The starting design is a 75-residue minibinder that lies across a strand-rich face of its target, a probable glycine cleavage system H protein from Thermoproteota. Every structure and binding effect here comes from computation, not measurement.

Target: MANVRGFNIPEDLHYDVKNHVWAKVLEDGTVKIGLDDVGQTLAKKILFVRIRKPGTKVPKGKALAVLESAKWTGPVPSPLSGEIVAVNEEIKKKPKLINEDPYGDGWIIILKPEKLKEDLKTLVTGEEALKAQEKDILERGIKKE

Starting binder: SEEAFYRFVFRWVDDPLFVSALINHGRRPDAKEAEKEALRRVKAAKTKEEKLKAVLEVMKKYGIGYTDFETEPLQ

The predicted pose of the binder on its target:
């Protein structure tokens, strides 16, 4: 797992860097989505999660969930257009999983994508993602401590 | 800042999930009543500007201030 200025940024994910949302294409062609390590740091301790229900069609850029911390209300914009096919029920019970394990047990939803190939072109992965994340971290002036 | 907060709300005000989360912030005793009123008014509004106005008016009515929110992570 690559480390960028103290943040963990797995190279094998696709990122909407501006919104700090990751996407992982699964073997069955569905896409797992969550908040990246920079995003969970910016959000601080997450207290509540509101997630759209399975069967909901979500256009790219519309909120698939809204996260709440003590003084922050953060929509999670979908990085892809698609239909929600699974929701992580564990983060509803234990929202801090998003902070503690953002790439693992802190996942938010699984989407059945509508236009995967086209939407992936708007995301970054690999070395390009690491460079974009570093630029964003520096511009925000954020440190992980 | 107040302006940063209004810009943030304006960005997301078309989304009922966001409006619900914003109005319910802090889980106040009257949050359900505030949420119901806010969702009804936003649904009836024809423009984003009208939706923003409705949300802000409900916030004022129920004592929800922009200072209850941090603006940095709201971008």
């Amino acid at each position: 797992m690559a480390n960028v200025r103290g943040f963990n940024i797995p190279e094998d994910l696709h990122y909407d860097v501006k919104n700090h949302v990751w996407a992982k294409v699964l073997e069955d062609g569905t896409v797992k989505i969550g908040l990246d390590d920079v995003g969970q740091t910016l959000a601080k301790k997450i207290l509540f999660v509101r997630i759209r229900k399975p069967g909901t069609k979500v256009p790219k850029g519309k909120a698939l969930a809204v996260l709440e911390s003590a003084k922050w209300t953060g929509p999670v914009p979908s990085p892809l257009s698609g239909e929600i096919v699974a929701v992580n029920e564990e983060i509803k019970k234990k929202p801090k999983l998003i902070n503690e394990d953002p790439y693992g047990d802190g996942w938010i939803i699984i989407l059945k994508p509508e236009k995967l190939k086209e939407d992936l072109k708007t995301l970054v992965t690999g070395e390009e993602a690491l460079k974009a994340q570093e630029k964003d971290i520096l511009e925000r002036g954020i440190k992980k401590e | 800042s107040e302006e940063a907060f209004y810009r943030f709300v304006f960005r997301w005000v078309d989304d009922p999930l966001f409006v619900s989360a914003l109005i319910n912030h802090g889980r106040r005793p009257d949050a359900k009543e505030a949420e119901k009123e806010a969702l009804r008014r936003v649904k009836a509004a024809k423009t984003k500007e009208e939706k923003l106005k409705a949300v802000l008016e409900v916030m004022k009515k129920y004592g929800i201030g922009y200072t209850d929110f941090e603006t940095e992570p709201l971008q």

The binder's first helix rests Phe8 and Trp12 on target Pro75. Its second sets Leu17, Phe18 and Ala21 against the strands around target Val66, and its tail runs past target Lys71 and Trp72. Each trial mutates the incumbent, the best binder so far, and is judged against it.

## Trial 1

Q: Do Ser20Tyr, Ala21Ile and Pro73Lys make the binder bind better?

A: No, predicted binding is far worse. Ser20 grazed target Arg50, Ala21 sat against target Val66 and Glu68, and Pro73 touched target Trp72. The variant cannot be placed reliably, so crowding by the enlarged helix side chains is only a guess.

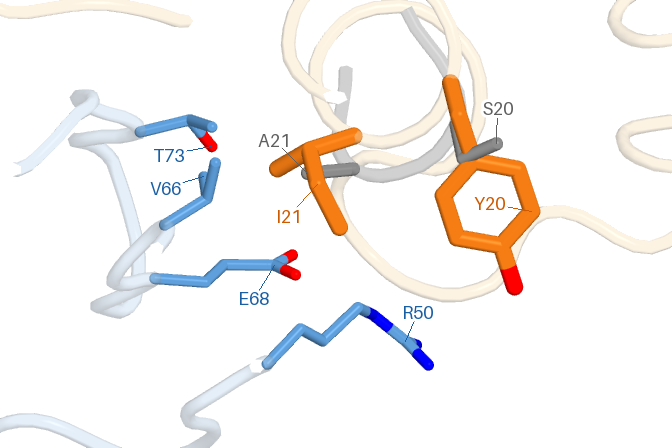
Ala21Ile and Ser20Tyr near target Arg50, Val66 and Glu68, with old side chains gray, new ones orange and target residues blue. In every panel, a dashed line is a polar contact in that particular model; the discussion ignores those that don't recur across predictions.

## Trial 2

Q: Would Leu17Trp, Glu70Asp and Pro73Tyr help it stick?

A: No, predicted binding stays roughly where it was. Trp17 extends leucine's footprint to target Ile51, Ala63 and Leu64, and Tyr73 trades target Trp72 for Leu42 and Arg140. The shorter Asp70 loses the salt bridge to target Lys44. Gains and losses may cancel.

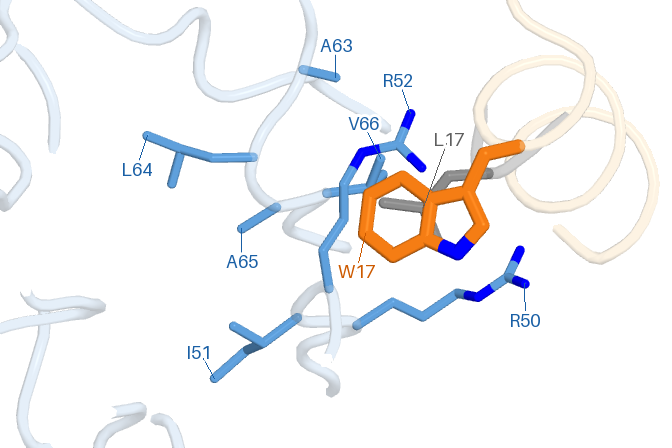
Leu17Trp among target Arg50, Ile51, Arg52 and Val66.

## Trial 3

Q: Do Phe18Ala, Ala21Val and Pro73Glu improve, impair or maintain binding?

A: They likely impair it severely, and no dependable pose emerges. Alanine removes the ring that covered target Thr73 and Pro75, valine adds branching beside target Val66, and glutamate puts charge where proline met target Trp72. Any could contribute.

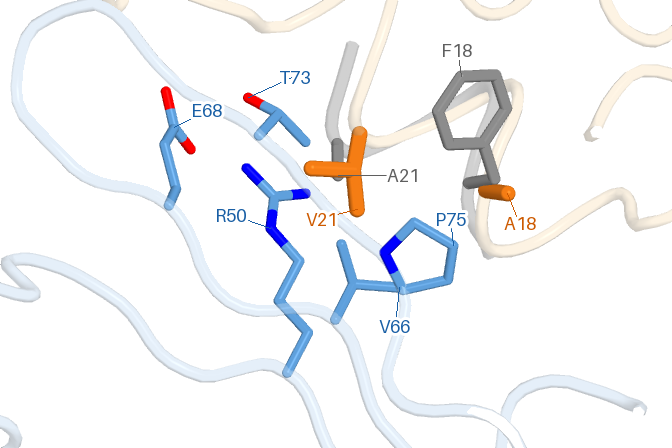
Ala21Val and Phe18Ala near target Val66, Thr73 and Pro75.

## Trial 4

Q: Is binding diminished with Arg11Met, Arg27His and Glu35Leu?

A: Yes, it is predicted to fall. Arg27 lay against target Phe48, while Arg11 and Glu35 only brushed target Asn19 and Arg50. Three charged side chains go at once, but with the variant's placement uncertain, the cause stays open.

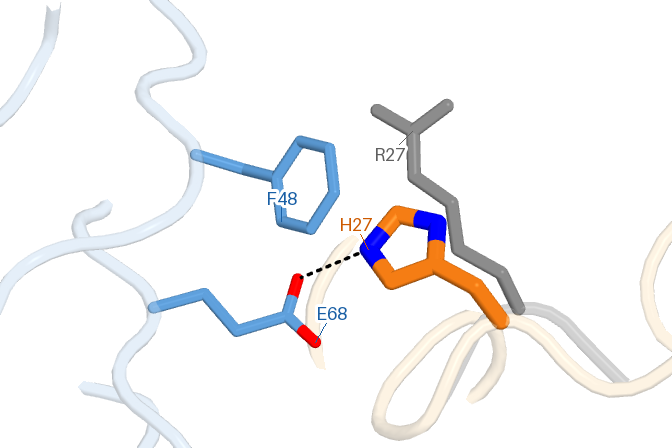
Arg27His beside target Phe48 and Glu68.

## Trial 5

Q: Which direction does binding move with Leu17Phe, Phe18Tyr, Glu70Asn and Gln75Arg?

A: Upward, in the prediction, and this becomes the incumbent. Phe17 adds target Ile51 to leucine's contacts, Tyr18 stays on target Pro75, and Ser20 gains a hydrogen bond to target Arg50. A better-seated second helix may outweigh Asn70 losing the bridge to target Lys44 and Arg75 approaching the like-charged target Arg140.

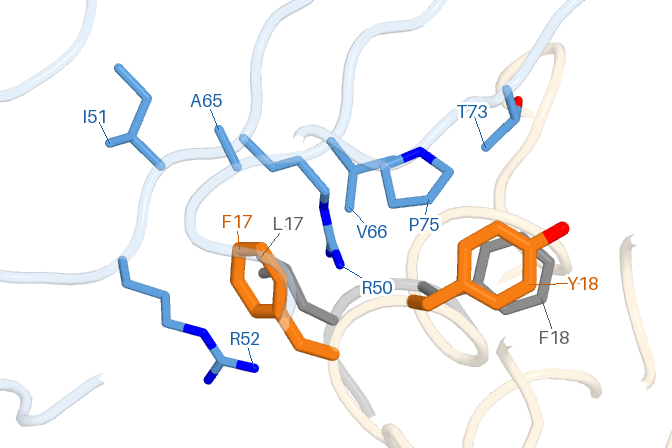
Leu17Phe and Phe18Tyr near target Ile51, Val66 and Pro75.

## Trial 6

Q: Do Phe17Met, Pro29Lys and Leu74Phe give better binding?

A: Yes, predicted binding goes up, and all three are kept. Met17 gives up target Ile51, and position 29 stays off the interface. Phe74 replaces leucine against target Trp72, while Pro73 gains target Leu42. An aromatic ring may suit that tryptophan, though the credit cannot be assigned.

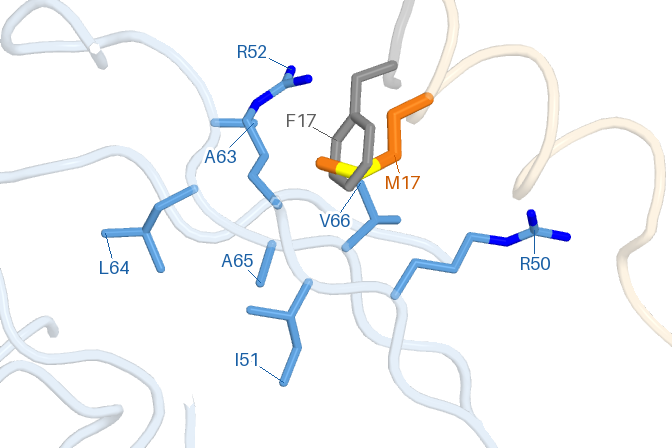
Phe17Met among target Arg50, Ile51, Arg52 and Val66.

## Trial 7

Q: Would Phe8Asn and Met17Leu tighten the binder's hold?

A: No, they make predicted binding worse. Leu17 touches the same target residues as methionine, but Asn8 loses phenylalanine's contact with target Pro75. Uncovering that nonpolar ring seems the likelier cost, though Arg27 also loses a salt bridge to target Glu68.

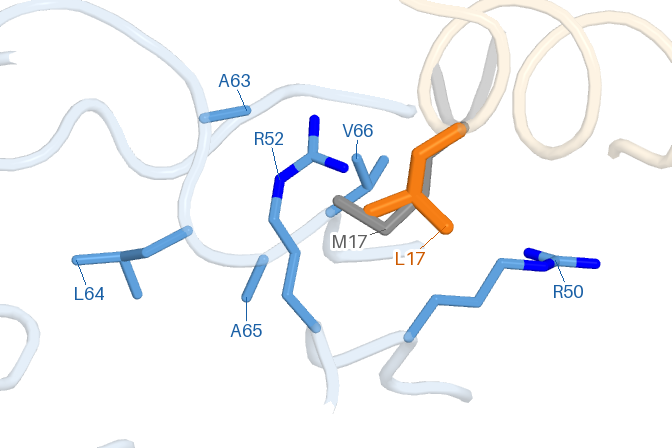
Met17Leu beside target Arg50, Arg52 and Val66.

## Trial 8

Q: What is the likely effect of Met17Phe, Ala21Lys and Arg75Tyr?

A: They likely impair binding. Phe17 regains target Ile51, and Tyr75 leaves target Arg140 for Lys18 and Asn19. Lys21 forms a salt bridge with target Glu68, but Arg27 loses its own, and alanine's contact with target Arg50 disappears. The new bridge may merely replace the old one.

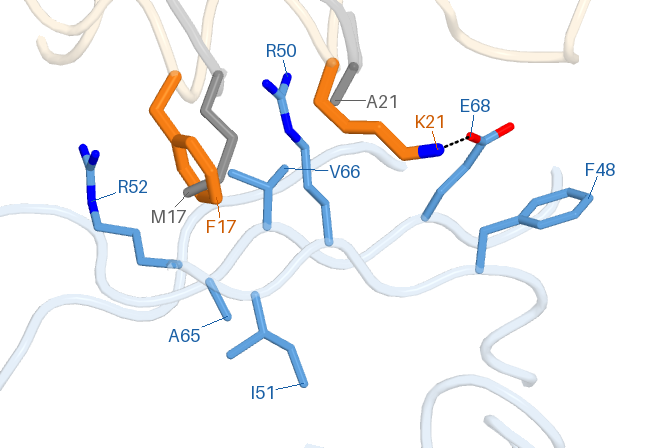
Met17Phe and Ala21Lys near target Arg50, Ile51 and Glu68.

## Trial 9

Q: Do Tyr18Leu, Glu35Gln and Arg75Met weaken binding?

A: Yes, the predicted drop is large. Leu18 keeps target Val66 and Pro75 but swaps Thr73 for Gly74. Gln35 drifts from target Arg50, Met75 moves onto target Pro75, and Ser20 loses its bond to target Arg50. Branched leucine may seat the helix less well than a flat ring.

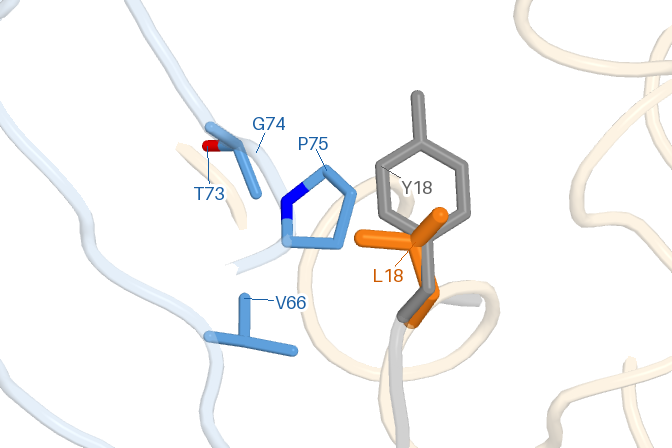
Tyr18Leu near target Val66, Thr73, Gly74 and Pro75.

## Trial 10

Q: Where do Arg11Ser, Ala21Ile and Asp68Asn take binding?

A: Steeply downward, by prediction. Position 11 still has no lasting contact, and position 68 still skims target Ala70 and Lys71. Ile21 gains target Phe48 and Thr73 while losing Glu68. Every variant enlarging Ala21 has lost, which suggests the helix needs to lie close here.

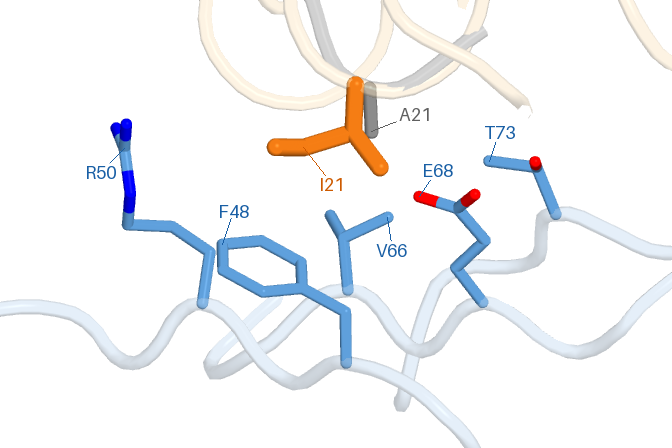
Ala21Ile among target Phe48, Arg50, Val66 and Thr73.

## Trial 11

Q: Does the binder do better with Tyr18Trp, His25Glu, Thr67Lys and Phe74Arg?

A: No, it is predicted to bind far worse, with no trustworthy pose. His25 had hydrogen-bonded to target Thr73 and the Ala70 backbone, Thr67's backbone to target Lys71, and Phe74 had rested on target Trp72. New charges around this loop may fit poorly, as may a larger ring at 18.

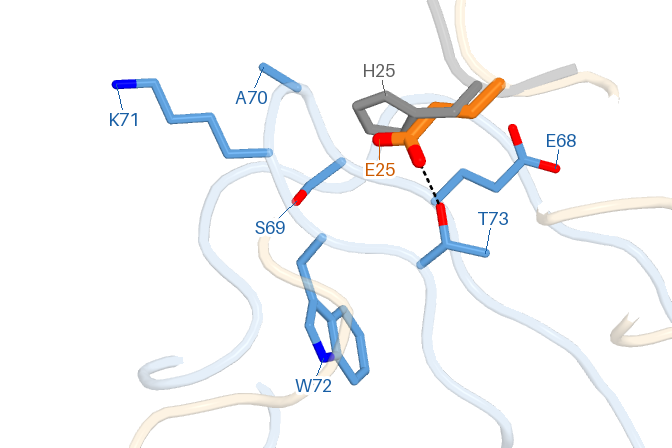
His25Glu beside target Ala70, Lys71, Trp72 and Thr73.

## Trial 12

Q: Would Met17Phe, Thr67Gln and Glu72Pro make it stick better?

A: Yes, predicted binding improves, giving a new incumbent. Phe17 reaches target Ile51 again, and Gln67 preserves the backbone bond to target Lys71. Pro72 brushes target Trp72 where glutamate brushed Arg140, and Phe74 gains target Gly39. Proline may steady the tail; Phe17 has appeared in both winning and losing variants.

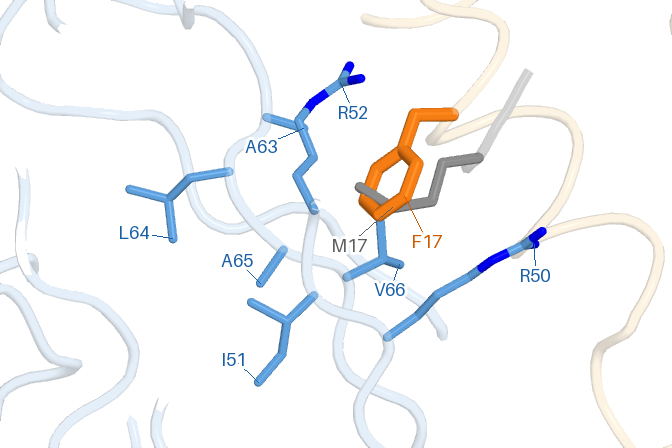
Met17Phe among target Arg50, Ile51, Arg52 and Val66.

## Trial 13

Q: Are Asp68Glu, Phe69Arg and Pro73Leu likely to help, harm or change nothing?

A: They likely harm binding badly. Glu68 loses aspartate's faint contacts, Arg69 and Leu73 both let go of target Trp72, and His25 slips from target Ala70 and Lys71. Since trial 2 tolerated replacing Pro73, suspicion falls more on exchanging Phe69's ring for a positive charge beside target Lys71.

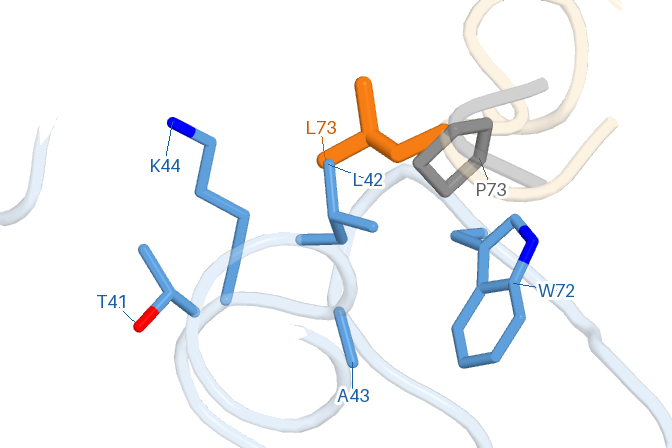
Pro73Leu near target Leu42 and Trp72.

## Trial 14

Q: Is binding reduced by Trp12Met, Asp15Leu and Arg27Ile?

A: Yes, sharply in the prediction, and the binder's position becomes uncertain. Trp12 covered target Lys62, Pro75 and Pro77, Asp15 paired with target Arg52, and Arg27 leaned on target Phe48. Methionine lacks the broad ring and leucine cannot form a salt bridge, so several anchors probably suffer together.

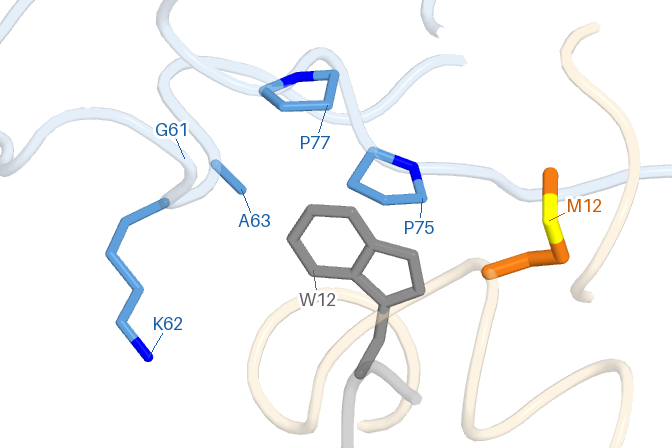
Trp12Met, laid onto the earlier design's pose, near target Lys62, Pro75 and Pro77.

## Trial 15

Q: Which way does binding go with Arg11Lys and Asp30His?

A: Upward, as modelled, and both mutations carry forward. Neither old residue held a lasting contact, nor does His30. Lys11 nears target Lys18 and Arg27 nears target Arg50, both like-charge pairings, so the contacts do not explain the gain.

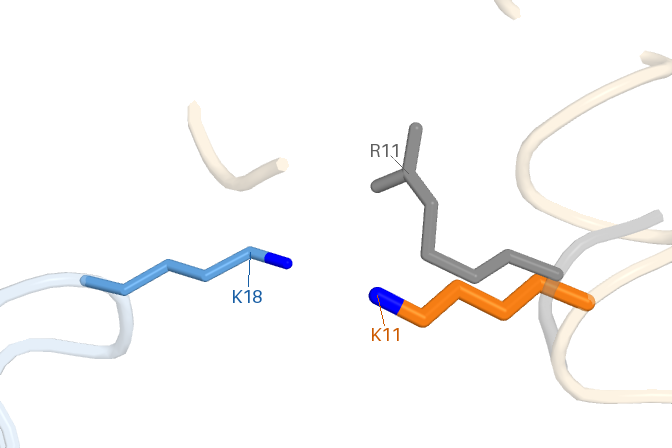
Arg11Lys beside target Lys18.

## Trial 16

Q: Do Glu3Lys and Val13Ile strengthen binding?

A: No, predicted binding stays about the same, and the incumbent remains. Both positions lie in the first helix without steady target contact before or after, which probably explains why even a charge reversal passes unnoticed.

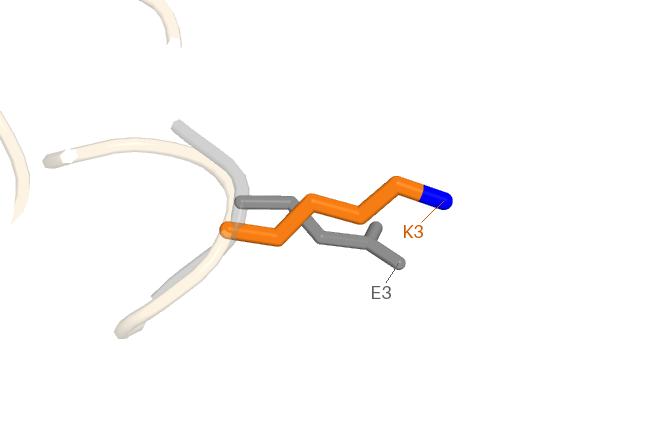
Glu3Lys, with no target residue near enough to draw.

## Trial 17

Q: Would Asn24Leu, Glu35Pro, Asp68Leu and Phe69Leu improve the grip?

A: No, they make predicted binding much worse. Leu24 still touches target Arg50, but Pro35 forfeits glutamate's salt bridge to it and may distort the third helix. Leu68 loses a backbone bond to target Lys71, and Leu69 leaves target Trp72. Nonpolar character alone seems a poor substitute for Phe69's ring.

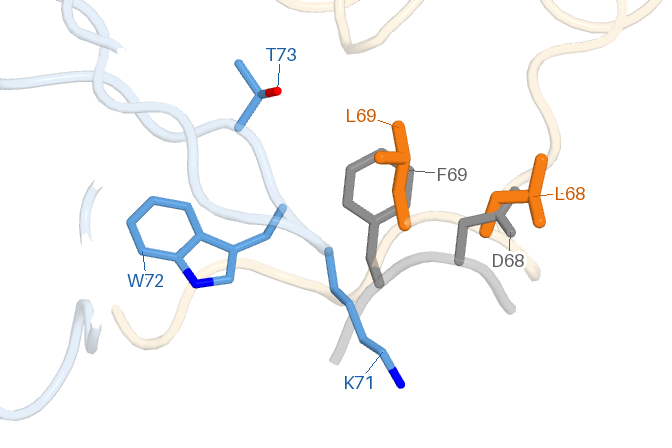
Phe69Leu and Asp68Leu near target Lys71 and Trp72.

## Trial 18

Q: How should Phe17Tyr, Asn24Gln and Arg27Glu affect binding?

A: They likely impair it greatly. Tyr17 hydrogen-bonds to the target backbone from Arg50 to Arg52, Gln24 makes a backbone bond to target Arg50, and Glu27 nearly leaves target Phe48. Meanwhile Asp15, Ser20 and Glu35 lose their polar links to those target arginines. The new bonds may come at the expense of the established network.

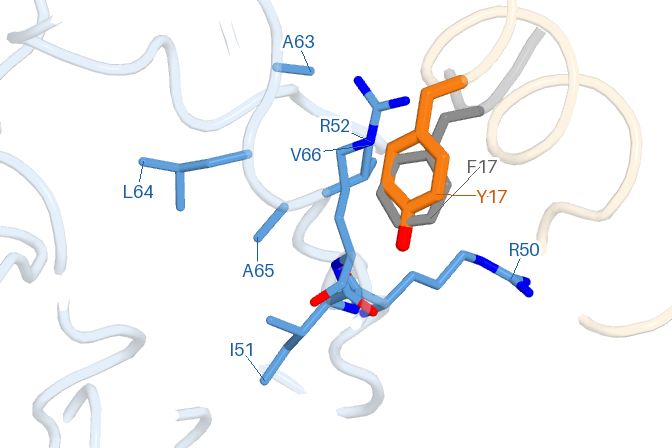
Phe17Tyr among target Arg50, Ile51 and Arg52.

## Trial 19

Q: Does binding suffer with Phe8Arg, Trp12Tyr, Glu49Lys and Arg75Gln?

A: Yes, it is predicted to fall heavily. Arg8 leaves target Trp72 and only skims Pro75, while Tyr12 keeps just Pro75 from tryptophan's patch. Gln75 loses the salt bridges arginine has by now formed with target Asp136 and Glu139. Position 49 is off the interface, so the other three look more responsible.

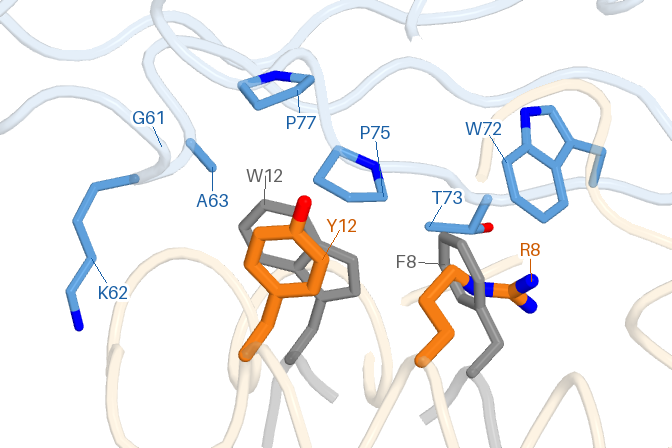
Trp12Tyr and Phe8Arg near target Trp72, Pro75 and Pro77.

## What this target wants

The best design comes from trial 15, includes the mutations kept in trials 5, 6 and 12, and is predicted to bind far better than the start, with a confidently modelled interface.

Final binder: SEEAFYRFVFKWVDDPFYVSALINHGRRKHAKEAEKEALRRVKAAKTKEEKLKAVLEVMKKYGIGYQDFNTPPFR

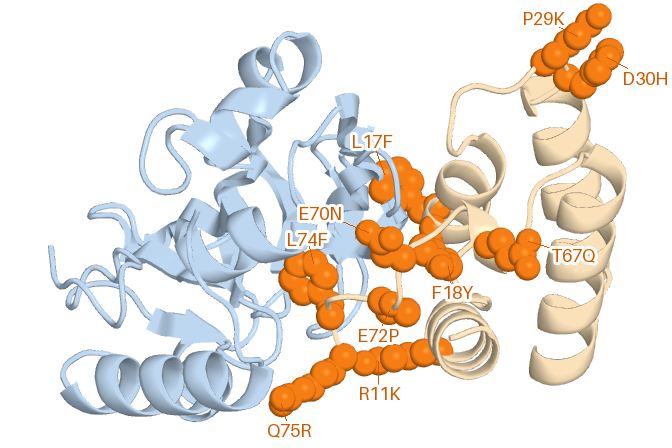
The final complex, with the target pale blue, the binder pale orange and side chains that differ from the start as orange spheres.

Because mutations came in groups, each preference is an inference. The predictions favor aromatic cover on target Pro75, from binder Phe8, Trp12 and Tyr18, and on target Trp72, from Phe69 and Phe74, with prolines at 72 and 73 alongside. Binder position 17 suits a sizeable, mostly nonpolar side chain: phenylalanine and methionine both appear in improved designs. Position 21 appears to need alanine's small size.

Around these, the predictions favor keeping Asp15 against target Arg52, Ser20 and Glu35 against target Arg50, Arg27 on target Phe48, His25 by target Ala70, and Arg75 near target Asp136 and Glu139, along with the tail's backbone bonds to target Lys71. They disfavor enlarging Ala21, replacing the rings at 8, 12, 18 and 69 with smaller or charged groups, and gaining new contacts at the cost of existing ones.